# Designing a minibinder for a Flavobacteriales DUF493 protein

The surface this binder covers is a stretch of β-strands, with neighboring loops and a flanking helix, on a DUF493 domain-containing protein from Flavobacteriales. The binder has 64 residues and lays two helices against it. Every structure and binding outcome here is computed, and nothing has been measured.

Target sequence: MKKSSLKDFEKLRNDLEKYQEWPSDYIFKFIIDNNHNKKEELLSKFDLTLCRLSTKESSNKKYVSITLIKHMIGPKEVIDKYLEVSKIDGIISL

Starting binder: QKKSFEKLIKEFQREWEKFFEAFDKMMEKFEKEGDEEVPEKLEEFFQELAEKFRLFFIKLLKKQ

Backbone model:
């Protein structure tokens, strides 16, 4: 639920500051339904000219794994992106 | 330095693909057995695994 996600994001922010130097490349990995509109909704939240994008369908073709690598200035930018994409129904975010 | 980073990305990608295949098989099993119920425990399980992958990757980068 989104309320428990706020607590998890505090932990994530602390871990990002503790274990990683900034600015830095960051790897986003998502799983979504294999649905064109949902994929485009997710991708619309990124400037793809600034990202390395790869996608892979699951073996049963019901899901898509999306990887986006982007140069990020700091943990706040990363957290803001997770919050933005969390609004997509059924997304699993790493 | 960048060769080492690309090697770590490839290792992480390989482990992620194993996770993704396990996810796919588990979802197929639940769809086949009782397709209206993706248990809340299953979603929690995947979120916990995803967090462990993220922390593992962060620690891998730190060792660089």
């Amino acid at each position: 639920m989104k309320k428990s996600s706020l607590k998890d994001f505090e932990k994530l922010r602390n871990d990002l500051e503790k274990y990683q130097e900034w600015p830095s490349d960051y790897i986003f990995k998502f799983i979504i339904d294999n649905n064109h509109n949902k994929k485009e909704e997710l991708l619309s939240k990124f400037d793809l000219t600034l990202c390395r994008l790869s996608t892979k369908e699951s073996s049963n073709k019901k899901y898509v794994s999306i990887t986006l690598i982007k140069h990020m200035i700091g943990p706040k930018e990363v957290i803001d992106k997770y919050l933005e994409v969390s609004k997509i129904d059924g997304i699993i975010s790493l | 330095q960048k060769k080492s980073f690309e090697k770590l990305i490839k290792e992480f990608q390989r482990e992620w693909e194993k996770f993704f295949e396990a996810f796919d098989k588990m979802m197929e099993k639940f769809e086949k057995e009782g397709d209206e119920e993706v248990p809340e425990k299953l979603e929690e399980f995947f979120q916990e695994l995803a967090e462990k992958f993220r922390l593992f990757f962060i620690k891998l980068l730190k060792k660089q």

Swaps are always in the binder. Each round is compared with the current lead, the best design so far, which is initially the starting binder.

## Round 1: F20S/A50I

Q: Does F20S/A50I bring about stronger predicted binding than the current lead?

A: No, it is predicted to be far weaker. In the lead, F20 on helix 1 rests against target I31, E57, S58, Y63, V64 and S65, while A50 on helix 2 has no lasting contact. The variant cannot be placed reliably. Losing the ring is the likelier cause, though the swaps are not separated.

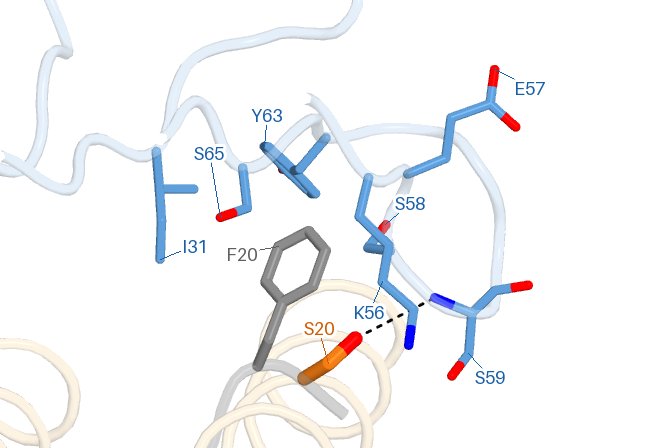
F20S near target I31, S58, Y63 and S65, with the old side chain gray, the new one orange and target residues blue. Here and below, any dashes link polar atoms that lie close in one sampled model; the text counts only contacts that most of the models share.

## Round 2: F20L

Q: Claim: the F20L variant and the current lead are predicted to bind about equally. True or false?

A: False; the variant is predicted to bind far worse, with no dependable pose. Leucine is hydrophobic but smaller than phenylalanine, and this design may rely on the ring's broad contact.

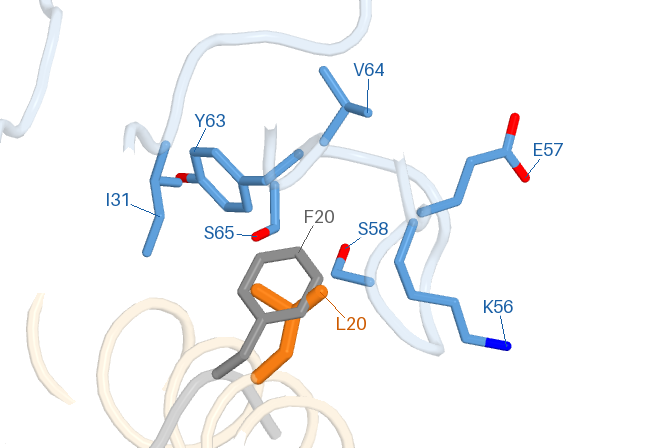
F20L beside target I31, S58 and Y63.

## Round 3: F20Y

Q: Suppose F20Y were introduced. What would happen to binding?

A: It would probably weaken sharply. Tyrosine keeps the ring and adds a hydroxyl, which needs room and a polar partner. The modelled placement is too uncertain to show what goes wrong.

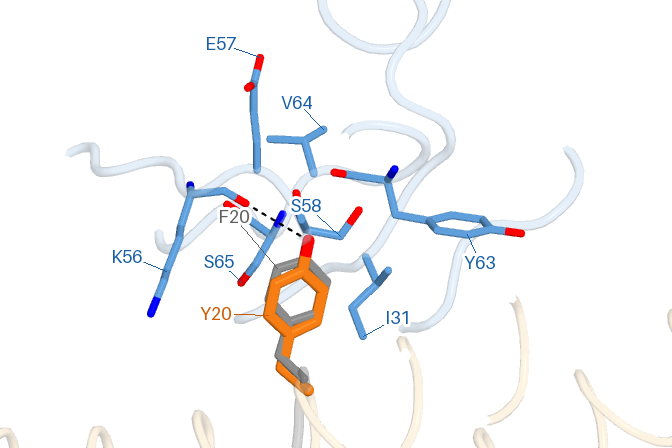
F20Y among target I31, E57, V64 and S65.

## Round 4: D24N

Q: In brief, what is the expected effect of D24N on binding?

A: Essentially none is expected, so the lead stands. D24 on helix 1 hydrogen-bonds to the target's S58–N60 loop, and asparagine bonds to the same residues. A neutral side chain of similar shape apparently serves as well.

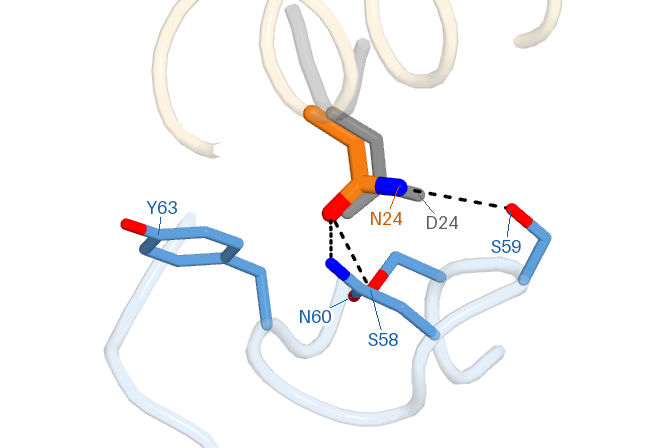
D24N at target S58, S59 and N60.

## Round 5: Q47I/L55Q

Q: Does Q47I/L55Q strengthen predicted binding?

A: No; it roughly matches the lead, which stays. Neither helix 2 position touches the target consistently before or after, which may explain the indifference. Binder I9 loses contact with target I27 at no evident cost.

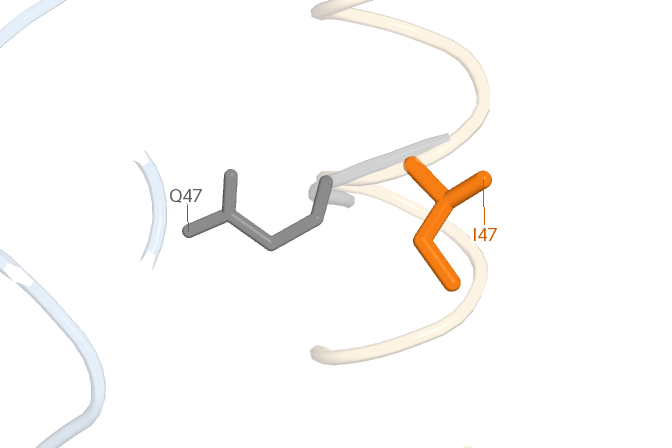
Q47I, with the old binder laid onto the new pose and no target residue near enough to draw.

## Round 6: W16T

Q: Claim: W16T leaves predicted binding about the same. True or false?

A: False; the prediction is far worse. W16 on helix 1 lies against target K29, I31 and L94 and hydrogen-bonds to target S65. Threonine is probably too small to span those residues, and no trustworthy pose emerges.

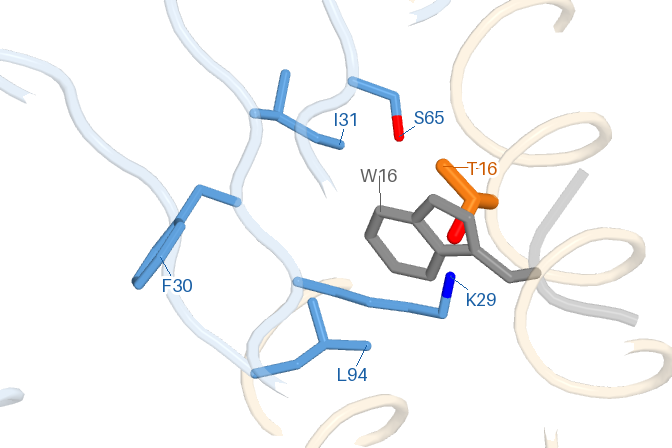
W16T laid onto the earlier pose, near target K29, I31, S65 and L94.

## Round 7: D24R

Q: Suppose the binder carried D24R. How would binding respond?

A: It would probably weaken greatly. Aspartate can accept hydrogen bonds from the target's S58–N60 loop, whereas arginine is a long, positive donor, and target K61 and K62 lie just beyond. That mismatch is an inference, since the variant has no reliable placement.

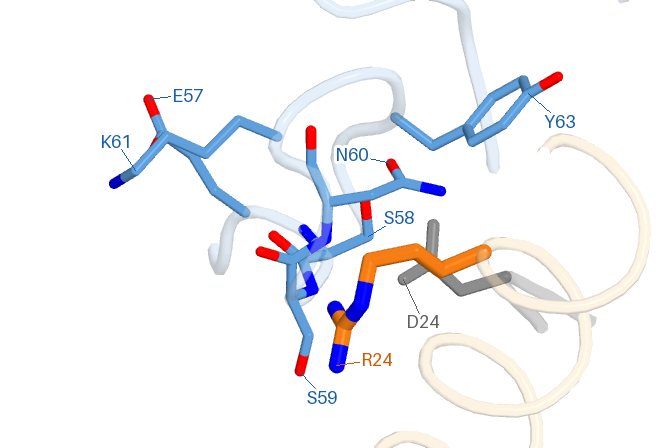
D24R laid onto the earlier pose, near target S58, N60 and K61.

## Round 8: E17K/L55F

Q: What effect is E17K/L55F expected to have?

A: It is expected to diminish binding. E17 on helix 1 only grazes target K56, and L55 has no regular partner. A lysine at 17 might repel that target lysine, but the pose is uncertain and either swap could be responsible.

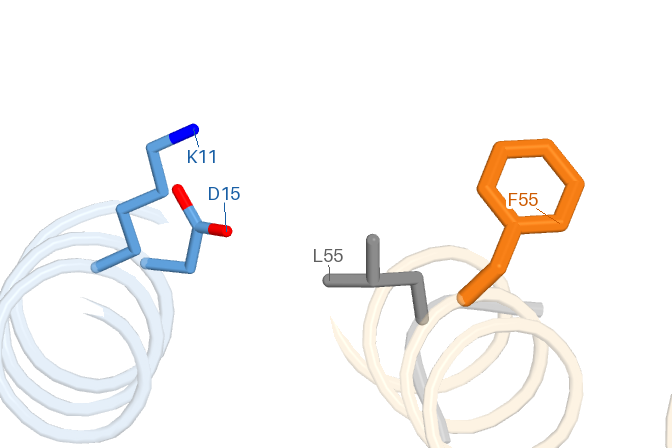
L55F near target K11 and D15.

## Round 9: E17D/D24E

Q: Does E17D/D24E give stronger predicted binding than the lead?

A: Yes, and both swaps are carried forward. D17 still just brushes target K56. The longer E24 keeps hydrogen bonds to the loop and adds packing against target S59 and Y63. Elsewhere, binder F19 meets target I92 and binder Q47 bonds to the backbone of target S93. Glutamate's reach may help, although neither swap is tested alone.

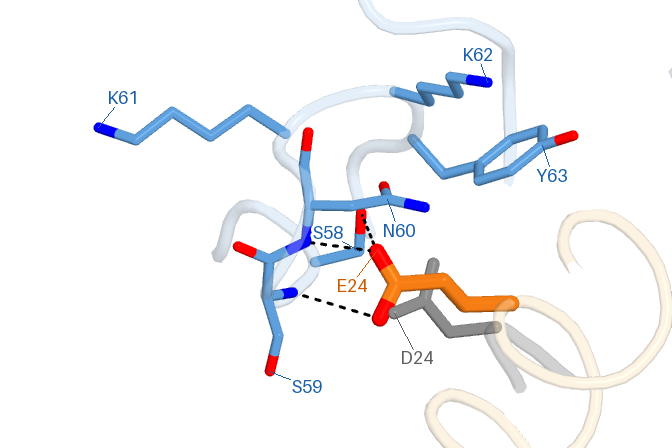
D24E beside target S58, S59, N60 and Y63.

## Round 10: F20L

Q: Claim: F20L on the updated lead gives about equal predicted binding. True or false?

A: False; the variant is predicted to bind worse. Leucine retains target I31, S58 and S65 but gives up E57, Y63 and V64. Binder Q47 and R54 also lose hydrogen bonds to target S93 and Y82, respectively. The smaller side chain seems to seat this design less well.

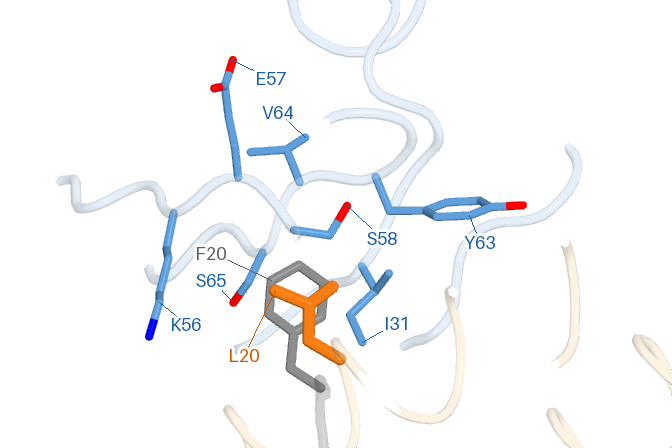
F20L with target I31, E57, S58, Y63 and S65.

## Round 11: Q13N

Q: Suppose Q13N were introduced. What would binding do?

A: It would likely improve, and N13 joins the lead. Both amides hydrogen-bond from helix 1 to target K29, and binder I9 now regains target I27. The shorter side chain may let the helix settle closer, but the contacts say little about why.

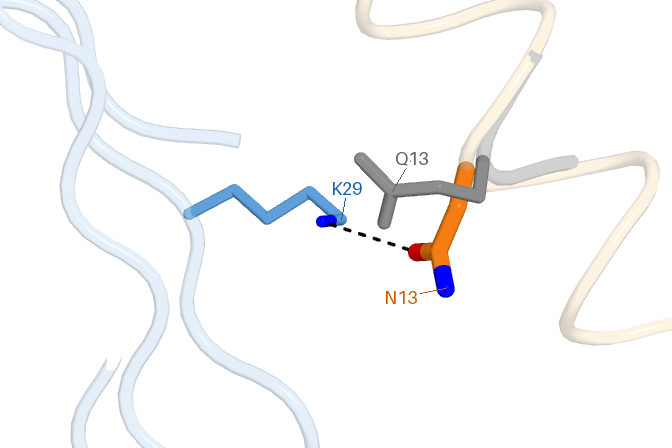
Q13N next to target K29.

## Round 12: F20Y/E43H

Q: Briefly, what is expected of F20Y/E43H?

A: Little effect on binding is expected, and neither swap is kept. Y20 preserves phenylalanine's packing and adds hydrogen bonds to the target backbone around S58 and Y63. On helix 2, E43 hardly reaches target G90 and I92, whereas H43 contacts both and bonds to the G90 backbone. Extra bonds need not pay, perhaps because they replace bonds to water. Unlike in round 3, tyrosine is tolerated in this setting.

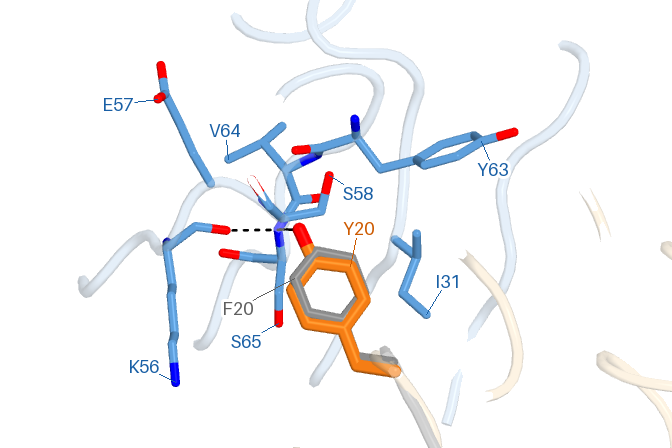
F20Y near target K56, S58, Y63 and S65.

## Round 13: F23A/E24K

Q: Does F23A/E24K bring about stronger predicted binding?

A: No, predicted binding falls steeply. F23 on helix 1 covers target I31, Y63 and I92, while alanine scarcely reaches I31. K24 bonds to target S59 but lacks glutamate's bonds to S58 and N60. The binder shifts, and its F19 leaves target I31 and I92. Both the lost ring and the reversed charge could contribute.

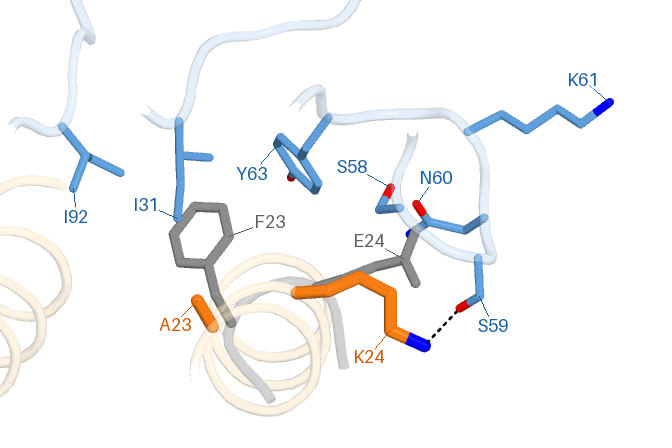
E24K and F23A with target I31, S59, N60, Y63 and I92.

## Round 14: F12A/K62E

Q: Claim: the F12A/K62E variant and the lead are predicted to bind about equally. True or false?

A: False; the variant is predicted to bind worse. F12 on helix 1 leans on target K29 and L94, but alanine only skims target I27, and the binder moves. Binder position 62 on helix 2 touches target Y19 with either charge. This points toward the missing ring without isolating it.

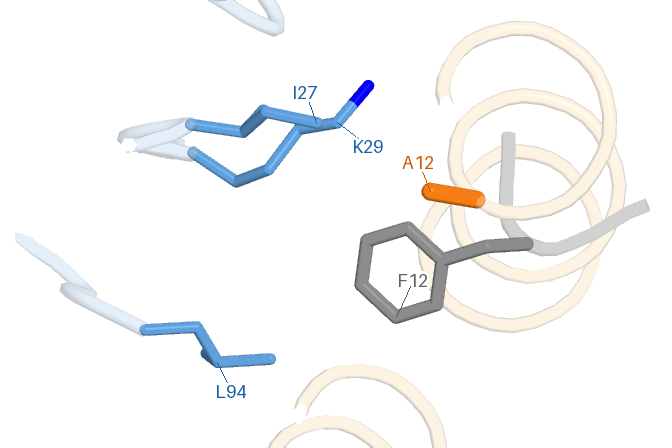
F12A near target I27, K29 and L94.

## Round 15: E24D/M27W

Q: Suppose E24D/M27W were made. What would happen to binding?

A: It would probably become much weaker. In the lead, E24 and M27 on helix 1 both touch target Y63; the variant has no credible pose. Aspartate was workable in the starting binder, so crowding by tryptophan is plausible, possibly compounded by the shorter reach at 24.

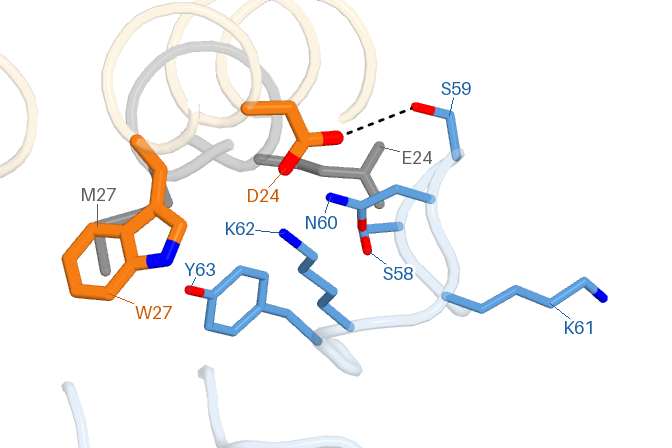
E24D and M27W beside target N60, K62 and Y63.

## Round 16: I58M

Q: What is the expected effect of I58M?

A: It is expected to enhance binding, and M58 enters the lead. I58 on helix 2 sits against target L16 and Y19. Methionine keeps both and extends to target D15, while binder L55 picks up target Y19. A flexible, unbranched chain may fit the target helix better, even though binder R54 loses contact with target Y82 and S93.

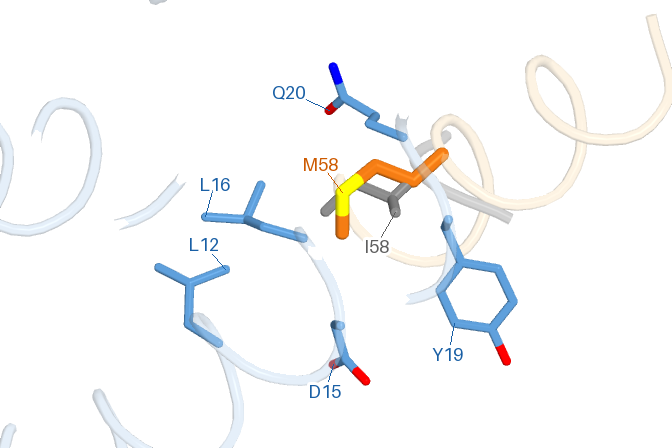
I58M against target D15, L16 and Y19.

## Round 17: E44K

Q: Does E44K strengthen predicted binding?

A: No; it is about level with the lead and is not kept. E44 on helix 2 barely reaches target K2, and lysine finds no steady partner. Charge seems to matter little at this fringe.

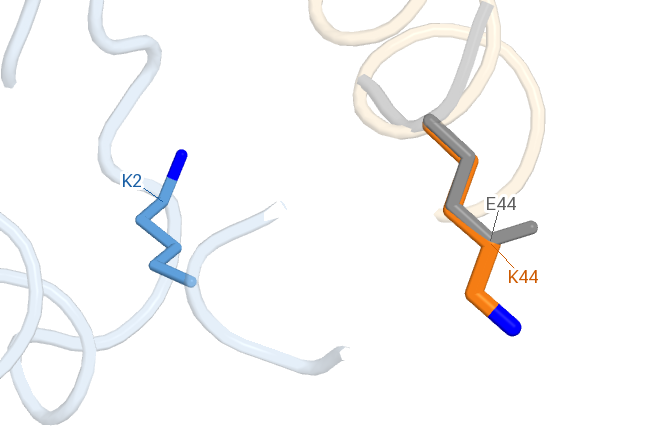
E44K near target K2.

## Round 18: Q47M/R54Y

Q: Claim: Q47M/R54Y leaves predicted binding roughly unchanged. True or false?

A: False; the variant is predicted to bind far worse. On helix 2, Q47 hydrogen-bonds to the backbone of target S93, and R54 to that of target L94 while resting on target L12 and L94. M47 merely grazes target K2, and Y54 lies against target D15 instead. Losing both links to the target's chain end probably explains the drop, though their shares are unknown.

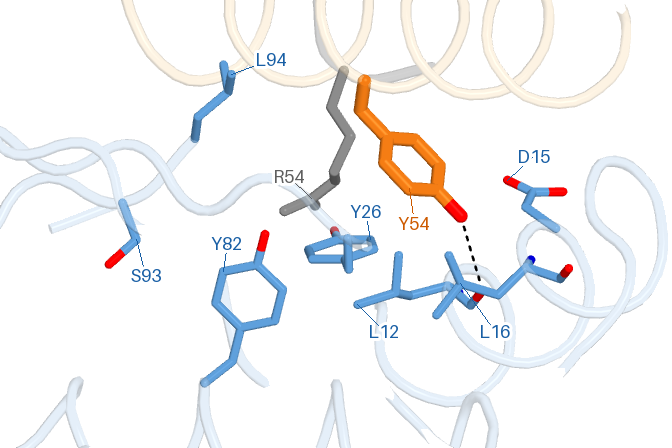
R54Y among target L12, D15, S93 and L94.

## Round 19: F20L/K59I

Q: Suppose F20L/K59I were introduced. What would happen to binding?

A: It would likely improve, and both swaps are kept. L20 touches only target I31 and S58, less than the ring does. On helix 2, I59 replaces lysine against target Y19, offering it a more hydrophobic partner. Binder D17 and E21 gain packing on target K56 and S59, respectively, and E24 trades a bond to target N60 for one to the target K62 backbone. F20L alone hurts the predictions in rounds 2 and 10, so I59 or the intervening swaps may compensate.

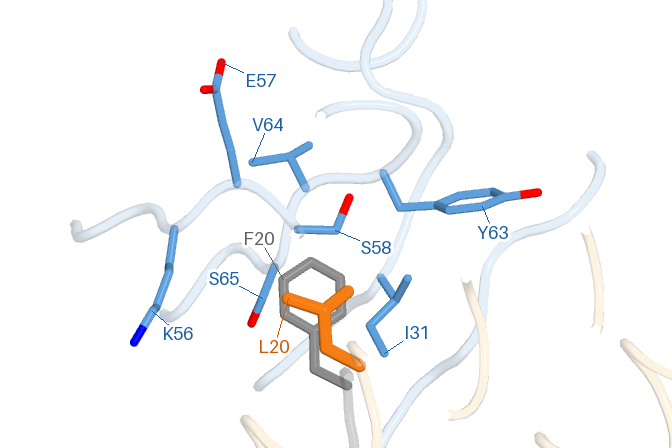
F20L near target I31, K56, S58 and Y63.

## The resulting design

The best design overall carries Q13N/E17D/F20L/D24E/I58M/K59I. Its predicted binding is far better than the starting binder's, and its interface is modelled with confidence.

Final binder: QKKSFEKLIKEFNREWDKFLEAFEKMMEKFEKEGDEEVPEKLEEFFQELAEKFRLFFMILLKKQ

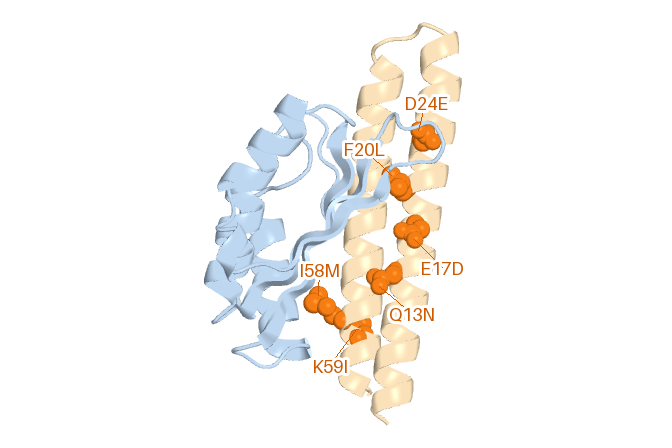
The final complex, with the target pale blue, the binder pale orange and side chains that differ from the start as orange spheres.

## What this target wants

The predictions favor large hydrophobic side chains on helix 1, with binder F12, W16, F19 and F23 covering target K29, I31, Y63, I92 and L94. Binder position 20 depends on context: phenylalanine is the safer choice, while leucine and tyrosine fare acceptably only in later designs with a companion swap.

Around that core, they favor asparagine at binder 13 for target K29, and a hydrogen-bond acceptor at binder 24 for the target's S58–K62 loop. The best design uses glutamate there, along with D17 in a salt bridge to target K56.

On helix 2, they favor keeping Q47 and R54 as donors to the backbone of target S93 and L94. Near target Y19 they favor hydrophobic side chains: methionine at binder 58 and, less certainly, isoleucine at 59.

The clearest things to avoid in these predictions are a small residue at binder 16 and a positive charge at 24. Paired swaps also caution against small residues at 12, 20 and 23, and tryptophan at 27.